# Supplementary Note: Fv Substitutions Against a DUF4406 Domain-Containing Protein

## The site and the starting antibody

The surface addressed here poses a mixed chemical problem: greasy helix side chains lie among several arginines, with only a few acidic groups between them. A binder must bury the former while answering the charge of the latter. The target is a DUF4406 domain-containing protein, and the binder is an antibody Fv. Every structure and every outcome described below was computed; nothing was measured in a laboratory.

Target sequence: MIIYLSGPITGYPDGNRPAFAAAAARLSHDGHTVINPHDLFQEDERLLRWEDYMRVDLAALLTCDQVQLLPGWDASRGARLEKYVAEQLGMPVVEDTGAA

Starting Fv, heavy then light chain: VH: QVQLVQSGAEVKKPGASVKVSCKASGYTSTIFYMVWVRQAPGQGLEWMGDLLPLFGVAFYSENFKGRVTMTRDTSTSTVYMELSSLRSEDTAVYYCARQSDYADVIAHWGQGTLVTVSS VL: DIQMTQSPSSLSASVGDRVTITCQASQDIYYNLSWYQQKPGKAPKLLIYYADNLADGVPSRFSGSGSGQDYTLTISSLQPEDFATYYCLQEASSEKTFGQGTKLEIK

The two are predicted to dock like this:
Amino acid sequence: MIIYLSGPITGYPDGNRPAFAAAAARLSHDGHTVINPHDLFQEDERLLRWEDYMRVDLAALLTCDQVQLLPGWDASRGARLEKYVAEQLGMPVVEDTGAA
Amino acid sequence: QVQLVQSGAEVKKPGASVKVSCKASGYTSTIFYMVWVRQAPGQGLEWMGDLLPLFGVAFYSENFKGRVTMTRDTSTSTVYMELSSLRSEDTAVYYCARQSDYADVIAHWGQGTLVTVSS
Amino acid sequence: DIQMTQSPSSLSASVGDRVTITCQASQDIYYNLSWYQQKPGKAPKLLIYYADNLADGVPSRFSGSGSGQDYTLTISSLQPEDFATYYCLQEASSEKTFGQGTKLEIK
């Protein structure tokens, strides 16, 4: 499957990259293709508005089969928006409880 | 530059409802979350909930769940907060706010609406 | 819910002083801490977000620091217009909570 990772980024150490990378590694090991939002933007990017980041993230989400929510997603307005869009499209949404 | 203009002060009796409006102008988009925060006289700030205008979906504080409803009218860039079963401790200034243009934080604030609940 | 303990509850200082205000969270909030200034009769104004980012139009005498559970707002050289109440806000959980506030009096 093509799986989009959704979770808190802003305010976390290193943008929460370790949690995203760990989830991506687990899903890739199981044979999935993972869309990590951190891979959608490069180090040379300019200051973007939150709307601009969300538009790119949502465009990538629309290409996926499923969304996986990382711990802390429910505090993130971005992850809540992504979850809502996925649900309205009938895309499966799975929470990462840390056991998977 | 976004500006948020709220409806005027209200006086209500216990048990009534109040509906406060918040009209956005300037750089507006339905993807930006709108936020409601209140402040009782001489007290601190209290978060009430978020509303995503794009879908009209709201995320309420557990302290207000069951009494608060947040709605929007995207054609006028206006959001509403309705608080029911009013009590004297609901006397407060009610603020609408919008998240930052650049980040997931509360940044732009309306002028506030005083709601007085008295018998 | 994450409780935010703000210290001190009030203070007086002179123009030119260095002032620090602290917020302690009941658990790690991962830099999801913002600072607001509120003057009497006015709406709050964002000063600092993500613990140490200065908001647009905020004077450089304001700065934020901290990590984990402990966060600090610093005013490096107090000005007369800095008379206000200051609040921290955590947004690390679905239930957003403010500190109780710090009233800063200039004198």

Antibody residues carry the prefix H: or L: and are numbered sequentially along each chain, not by an antibody scheme. Target residues are called such in the text.

In the starting model, H:Ile31 and H:Phe55 covered the greasy patch around target Trp50, Met54, Leu81 and Val85. H:Asp50 and L:Glu91 formed salt bridges with target Arg77, and H:Asp101 formed one with target Arg49. The light chain reached the target loop at Thr10 to Pro13. Each round below was compared with the best design so far.

## Round 1: H:Phe59→Ile and H:Asp101→Ile

H:Phe59→Ile and H:Asp101→Ile together brought a large predicted loss, and the starting design was kept. H:Phe59, in CDR-H2, had lain against target Arg80. H:Asp101, in CDR-H3, had paired with target Arg49 and shared a backbone hydrogen bond with Trp50. The variant had no reliable modelled placement. Isoleucine cannot replace the charge of Asp101, which probably contributed, though the two effects cannot be separated.

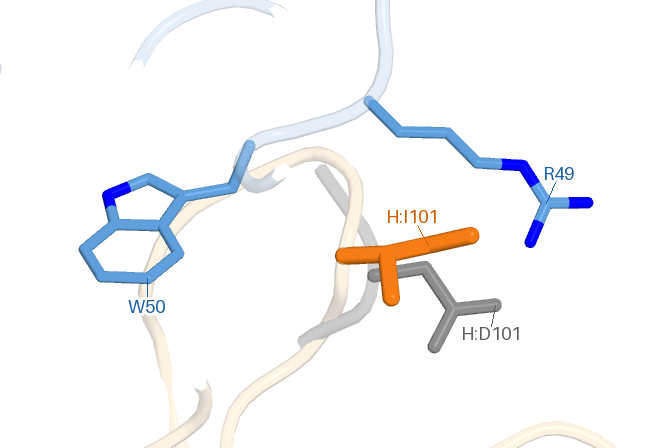
H:Asp101→Ile beside target Arg49 and Trp50, with the old side chain in gray, the new one in orange and target residues in blue. These views use one predicted model apiece and draw its polar contacts as dashes; the text follows the consensus of the predictions, so the two can differ.

## Round 2: H:Ile31→Val and H:Tyr102→Glu

With H:Ile31→Val and H:Tyr102→Glu, predicted affinity decreased sharply; neither was carried forward. H:Ile31, in CDR-H1, had filled a pocket formed by target Trp50, Glu51, Met54 and Leu81, while H:Tyr102, in CDR-H3, had covered Arg49. The new contacts could not be modelled with confidence. Valine is smaller and may have filled the pocket less well, but the pair hides each residue's share.

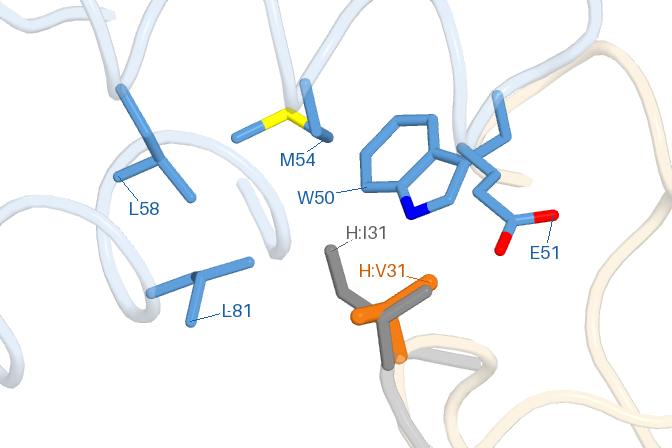
H:Ile31→Val near target Trp50, Glu51, Met54, Leu58 and Leu81.

## Round 3: H:Phe55→Met and L:Tyr31→Phe

The combination of H:Phe55→Met and L:Tyr31→Phe was plainly inferior by the score, so the starting design stood. H:Phe55, in CDR-H2, had rested on target Leu81, Tyr84 and Val85; L:Tyr31, in CDR-L1, had touched Pro13. No dependable pose emerged for the variant, and the old contacts do not show which change mattered.

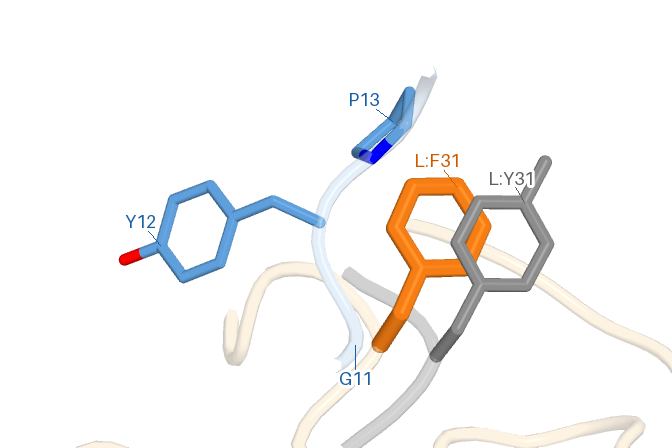
L:Tyr31→Phe near target Gly11, Tyr12 and Pro13.

## Round 4: L:Ser93→Phe

L:Ser93→Phe, tested alone, was strongly disfavored by the calculation and was dropped. The serine, in CDR-L3, had made only slight contact with target Ala75. The variant's position remained uncertain, but a likely reason is size: a large aromatic ring may not fit where a small side chain had sat.

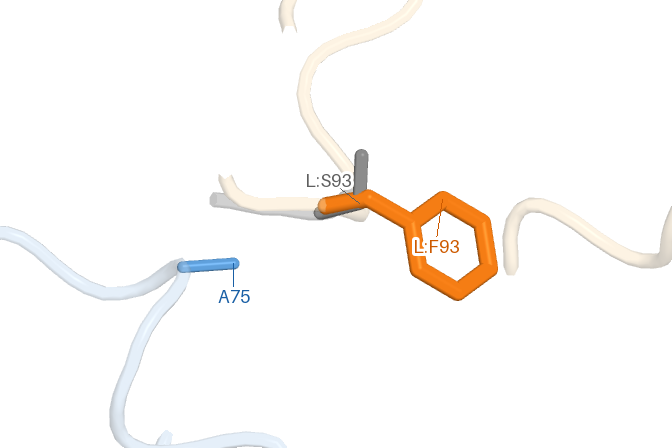
L:Ser93→Phe beside target Ala75.

## Round 5: H:Tyr27→Arg and L:Glu91→Gln

H:Tyr27→Arg and L:Glu91→Gln gave another large predicted loss, leaving the starting design in place. H:Tyr27, in CDR-H1, had leaned on target Arg49 and hydrogen-bonded to Glu51. L:Glu91, in CDR-L3, had formed a salt bridge with Arg77. The model offered no trustworthy replacement contacts. Glutamine is uncharged and cannot restore that salt bridge, a plausible part of the loss, although the arginine may have contributed too.

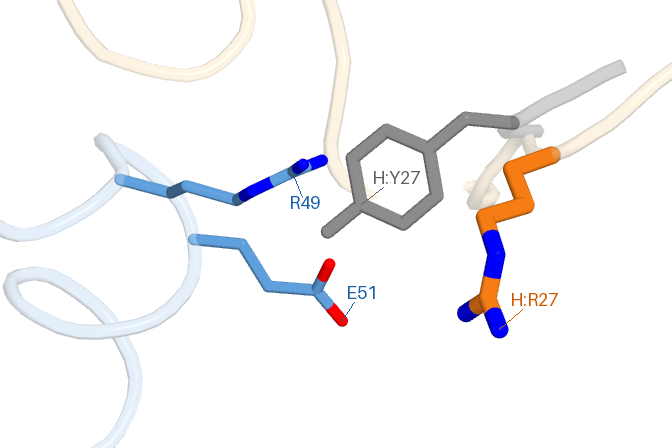
H:Tyr27→Arg near target Arg49 and Glu51.

## Round 6: H:Tyr33→Val and H:Tyr102→Asp

H:Tyr33→Val with H:Tyr102→Asp was far inferior by the score, and both were set aside. H:Tyr33, in CDR-H1, had covered target Trp50 and Arg77, and its side chain had hydrogen-bonded to the backbone of Arg77 and Leu81. H:Tyr102 had again been the cover over Arg49. The variant's contacts were unresolved. Valine has neither an aromatic ring nor a hydroxyl, which may explain some of the deficit.

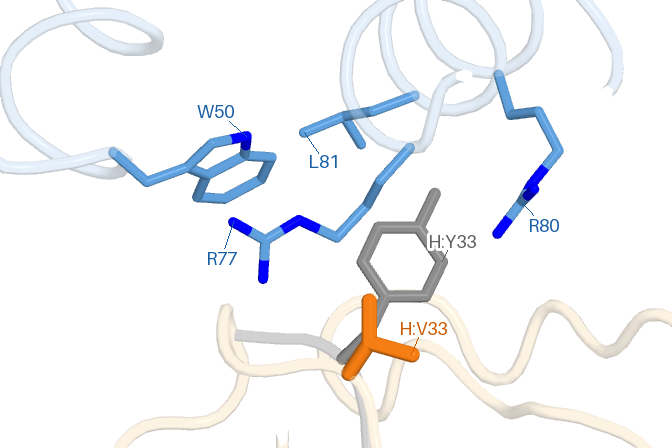
H:Tyr33→Val near target Trp50, Arg77, Arg80 and Leu81.

## Round 7: H:Asp50→Trp and H:Phe55→Tyr

Predicted affinity fell steeply with H:Asp50→Trp and H:Phe55→Tyr, so the starting design again remained. H:Asp50, in CDR-H2, had formed a salt bridge with target Arg77, and H:Phe55 had covered Leu81, Tyr84 and Val85. The new arrangement was not modelled reliably. Tryptophan removes a negative charge facing an arginine, a probable cost; the effect of the tyrosine cannot be isolated.

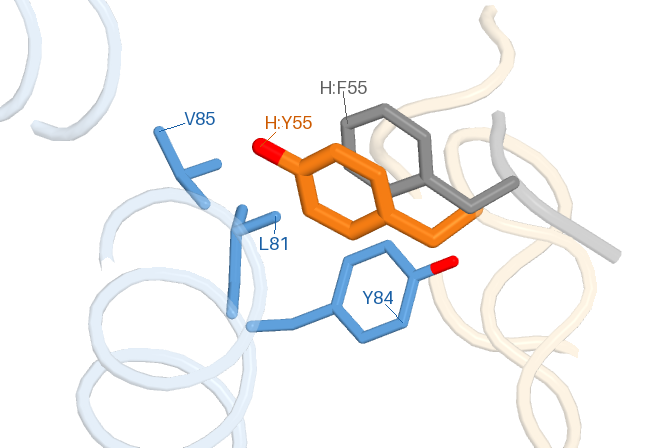
H:Phe55→Tyr near target Leu81, Tyr84 and Val85.

## Round 8: H:Leu52→Val and L:Tyr50→Phe

H:Leu52→Val and L:Tyr50→Phe together were favored by the calculation, and both were carried into the best design so far. H:Val52, in CDR-H2, still touched target Leu81. L:Phe50, in CDR-L2, kept its contact with Thr10 but lost the tyrosine's hydrogen bond there and its contact with Gly11. Meanwhile CDR-H1 rearranged: H:Tyr27 and H:Ser29 gave up their contacts with Arg49 and Glu51, while H:Thr28 bonded to Arg49 and H:Thr30 to Glu51. These new hydrogen bonds may have outweighed those lost, but the contacts do not say which substitution prompted them.

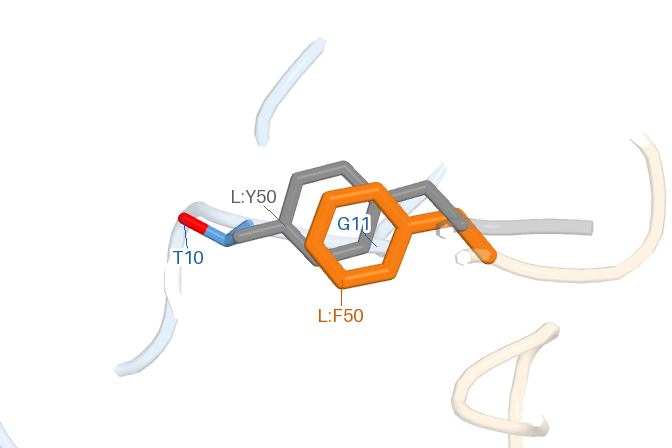
L:Tyr50→Phe near target Thr10 and Gly11.

## Round 9: H:Val52→Ile and L:Ala92→Gly

H:Val52→Ile and L:Ala92→Gly produced a further predicted gain, and both were retained. H:Ile52 still lay against target Leu81, where its extra carbon may have added greasy contact. L:Gly92, in CDR-L3, stayed at the margin near Ala75, as the alanine had. Elsewhere, L:Tyr30 came to rest on Tyr12. The individual contributions are unresolved.

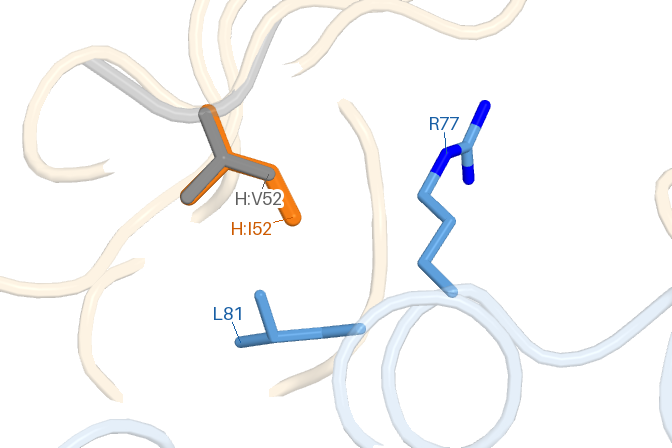
H:Val52→Ile near target Arg77 and Leu81.

## Round 10: H:Thr28→Asp and H:Thr30→Ile

H:Thr28→Asp and H:Thr30→Ile caused a large predicted loss, and the threonines were kept. H:Thr28 had hydrogen-bonded to target Arg49; H:Thr30 had bonded to Glu51 through both backbone and side chain, and also to Arg55. Neither replacement held a lasting contact. H:Tyr27 and H:Ser29 regained their earlier contacts, but H:Ile31 lost its backbone bond to Glu51 and its contact with Arg55. Isoleucine's side chain cannot hydrogen-bond, which probably weakened this loop's hold.

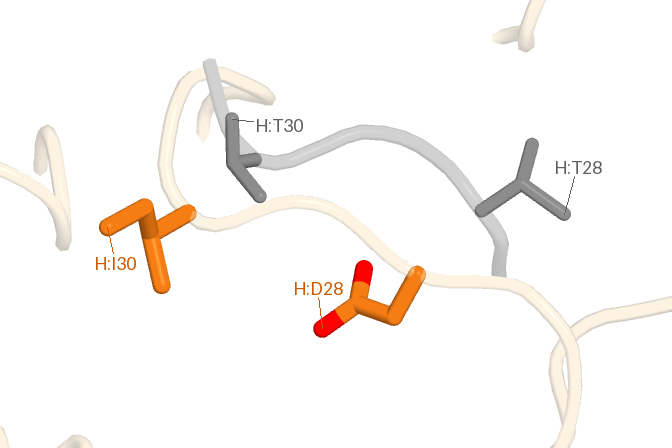
H:Thr28→Asp and H:Thr30→Ile in CDR-H1, with no target residue close enough to be drawn.

## Round 11: H:Thr30→His and H:Ile52→Leu

The pair H:Thr30→His and H:Ile52→Leu was inferior by the score, a plain loss, and was not adopted. H:Leu52 preserved the contact with target Leu81, but H:His30 made no stable contact in place of the threonine's bonds to Glu51 and Arg55. H:Tyr27 and H:Ser29 again hydrogen-bonded to Glu51, while H:Ile31 lost its backbone bond there. The loss of the threonine's contacts is the clearer suspect, though the leucine is not cleared.

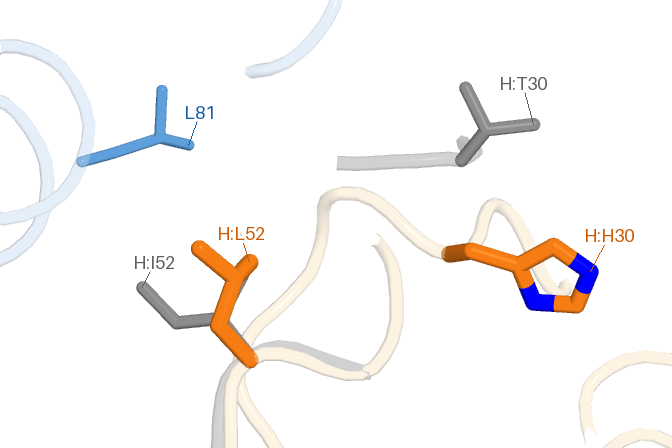
H:Thr30→His and H:Ile52→Leu, with target Leu81 drawn.

## Round 12: H:Ile52→Thr and L:Asn32→Arg

H:Ile52→Thr and L:Asn32→Arg were heavily disfavored by the calculation; the best design so far was unchanged. H:Thr52 still touched target Leu81. In CDR-L1, the side chain of L:Arg32 kept the asparagine's hydrogen bond to the backbone of Thr10 and added one to that of Ala75, yet it also brought a positive charge close to Arg77. That repulsion may have outweighed the added bond. H:Thr30 also lost its hydrogen bonds to Glu51 and Arg55.

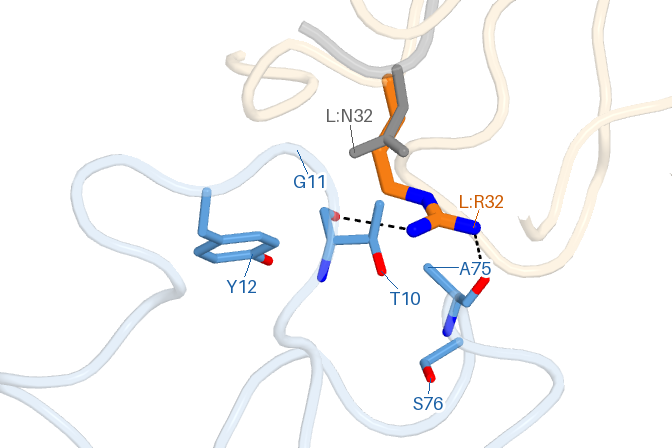
L:Asn32→Arg near target Thr10, Gly11, Tyr12, Ala75 and Ser76.

## Round 13: L:Tyr31→Asn

L:Tyr31→Asn, made alone, increased predicted affinity and entered the best design so far. The tyrosine had touched target Gly11 and Pro13. The asparagine gave up Pro13 but stayed against Gly11, and its side chain gained a hydrogen bond to that residue's backbone. This polar contact probably accounts for the gain, which here belongs to one substitution.

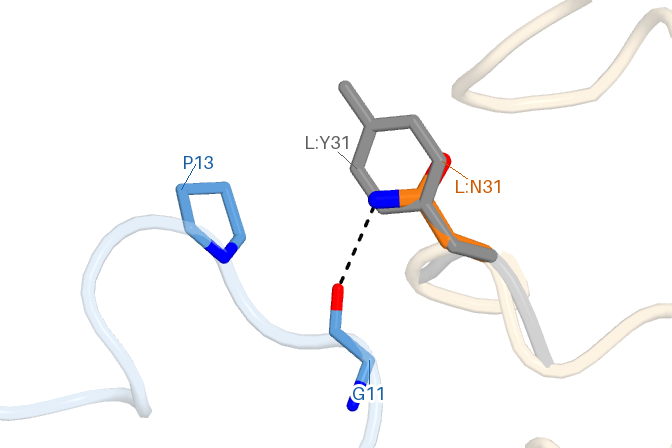
L:Tyr31→Asn near target Gly11 and Pro13.

## Round 14: H:Asp50→Lys and L:Gly92→Tyr

For H:Asp50→Lys and L:Gly92→Tyr the result was a large predicted loss, and neither was kept. H:Asp50 had both touched target Arg77 and formed a salt bridge with it; L:Gly92 had only skirted Ala75. The variant could not be placed confidently. Lysine sets a positive charge against an arginine, a likely source of repulsion, but the bulky tyrosine may also have done harm.

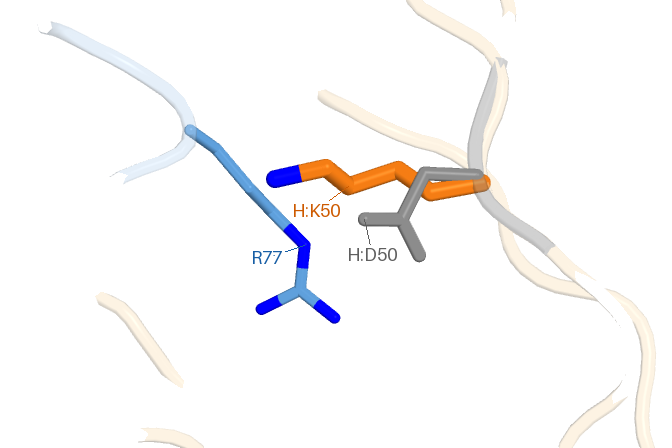
H:Asp50→Lys beside target Arg77.

## Round 15: L:Asn31→Val and L:Ser94→Asn

L:Asn31→Val and L:Ser94→Asn lowered predicted affinity plainly, so the previous residues stayed. L:Val31 still touched target Gly11 but lost the hydrogen bond to its backbone, which a valine side chain cannot make. L:Asn94, in CDR-L3, kept the serine's contact with Asp74. Two other contacts vanished: H:Ile31 with Trp50, and the L:Asn32 hydrogen bond to the backbone of Thr10.

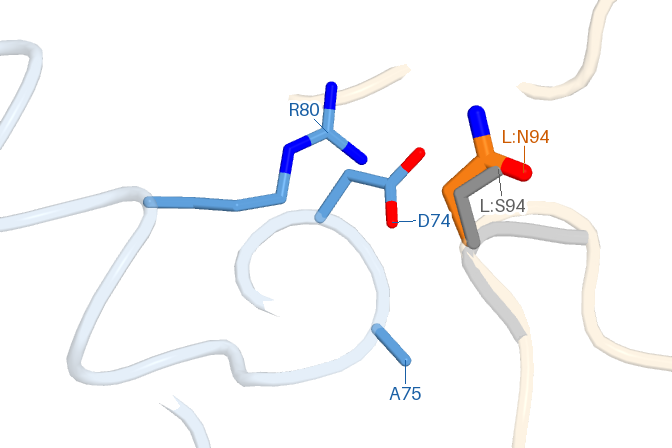
L:Ser94→Asn near target Asp74, Ala75 and Arg80.

## Round 16: H:Ser29→Tyr and H:Ile31→Leu

H:Ser29→Tyr and H:Ile31→Leu were far inferior by the score and were rejected. H:Tyr29 only grazed target Glu51 and Arg55. H:Leu31 kept its backbone bond to Glu51 but lost contact with Trp50, Met54 and Arg55. H:Phe32 gained contacts with Arg49 and Glu51, while H:Thr28 lost its bond to Arg49. Leucine's different branching may suit the pocket less well, although the tyrosine could equally have disturbed the loop.

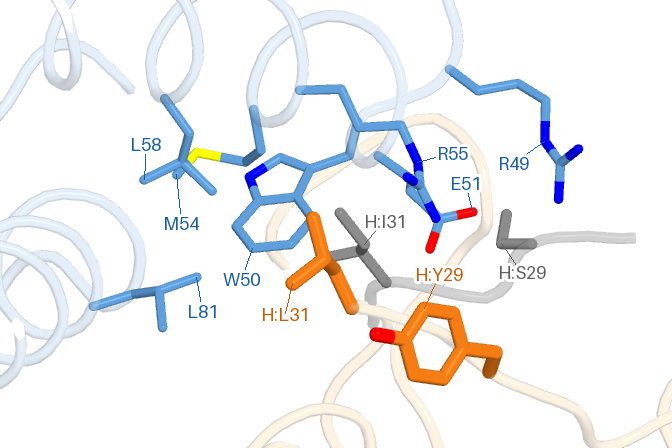
H:Ser29→Tyr and H:Ile31→Leu near target Arg49, Trp50, Glu51, Met54, Arg55, Leu58 and Leu81.

## Round 17: H:Tyr33→Arg and H:Tyr102→Trp

H:Tyr33→Arg and H:Tyr102→Trp led to a large predicted loss, and both tyrosines were retained. H:Tyr33 had covered target Trp50 and Arg77 and hydrogen-bonded to the latter; H:Tyr102 had lain over Leu48 and Arg49. No secure pose was found for the variant. Arginine at H:33 would place like charges together near Arg77, a probable penalty, while the tryptophan's part is unknown.

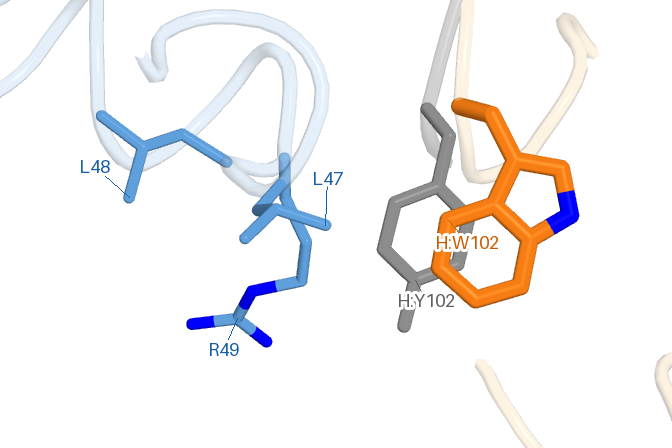
H:Tyr102→Trp near target Leu47, Leu48 and Arg49.

## The final design

The overall best was the design from Round 13, with H:Leu52→Ile, L:Tyr31→Asn, L:Tyr50→Phe and L:Ala92→Gly relative to the start. Its predicted gain over the starting Fv was large, and its interface was modelled with confidence.

Final Fv, heavy then light chain: VH: QVQLVQSGAEVKKPGASVKVSCKASGYTSTIFYMVWVRQAPGQGLEWMGDLIPLFGVAFYSENFKGRVTMTRDTSTSTVYMELSSLRSEDTAVYYCARQSDYADVIAHWGQGTLVTVSS VL: DIQMTQSPSSLSASVGDRVTITCQASQDIYNNLSWYQQKPGKAPKLLIYFADNLADGVPSRFSGSGSGQDYTLTISSLQPEDFATYYCLQEGSSEKTFGQGTKLEIK

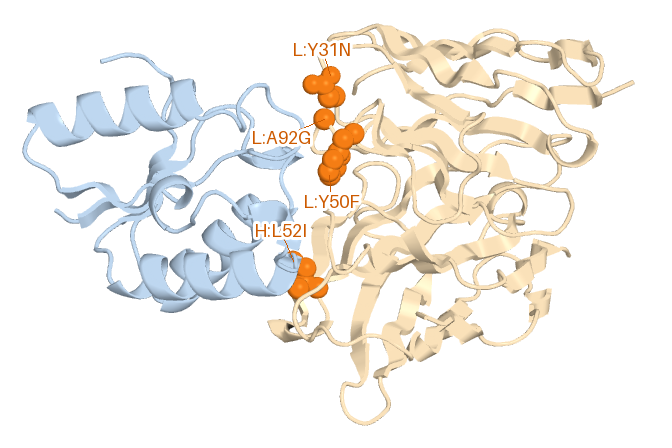
The whole final complex, with the target in pale blue, the binder in pale orange and the side chains that differ from the start as orange spheres.

## What this target wants from a binder

The predictions favor a compact greasy side chain at H:31 and H:52. Isoleucine was best at both, facing target Trp50 and Met54 from H:31 and Leu81 from H:52, though every alternative was tested in a pair. Phenylalanine is favored at H:55 over methionine and tyrosine, with the same reservation.

Around Arg77, the predictions favor negative charge at H:50 and L:91 and advise against positive charge at H:50, H:33 or L:32; these losses, too, came from paired substitutions. Tyrosine is favored at H:33 and H:102. At H:102, neither acids nor tryptophan did better, so an aromatic ring alone may not suffice.

Threonine at H:30 is favored for its hydrogen bonds to Glu51 and Arg55; isoleucine and histidine both lost them. Along the Thr10 to Pro13 loop, a small polar side chain at L:31 that can bond to the backbone of Gly11 is favored, and asparagine's advantage over tyrosine there was isolated. The other isolated result advises against phenylalanine at L:93, where little room seems available. Whether any of these designs binds in reality remains unknown.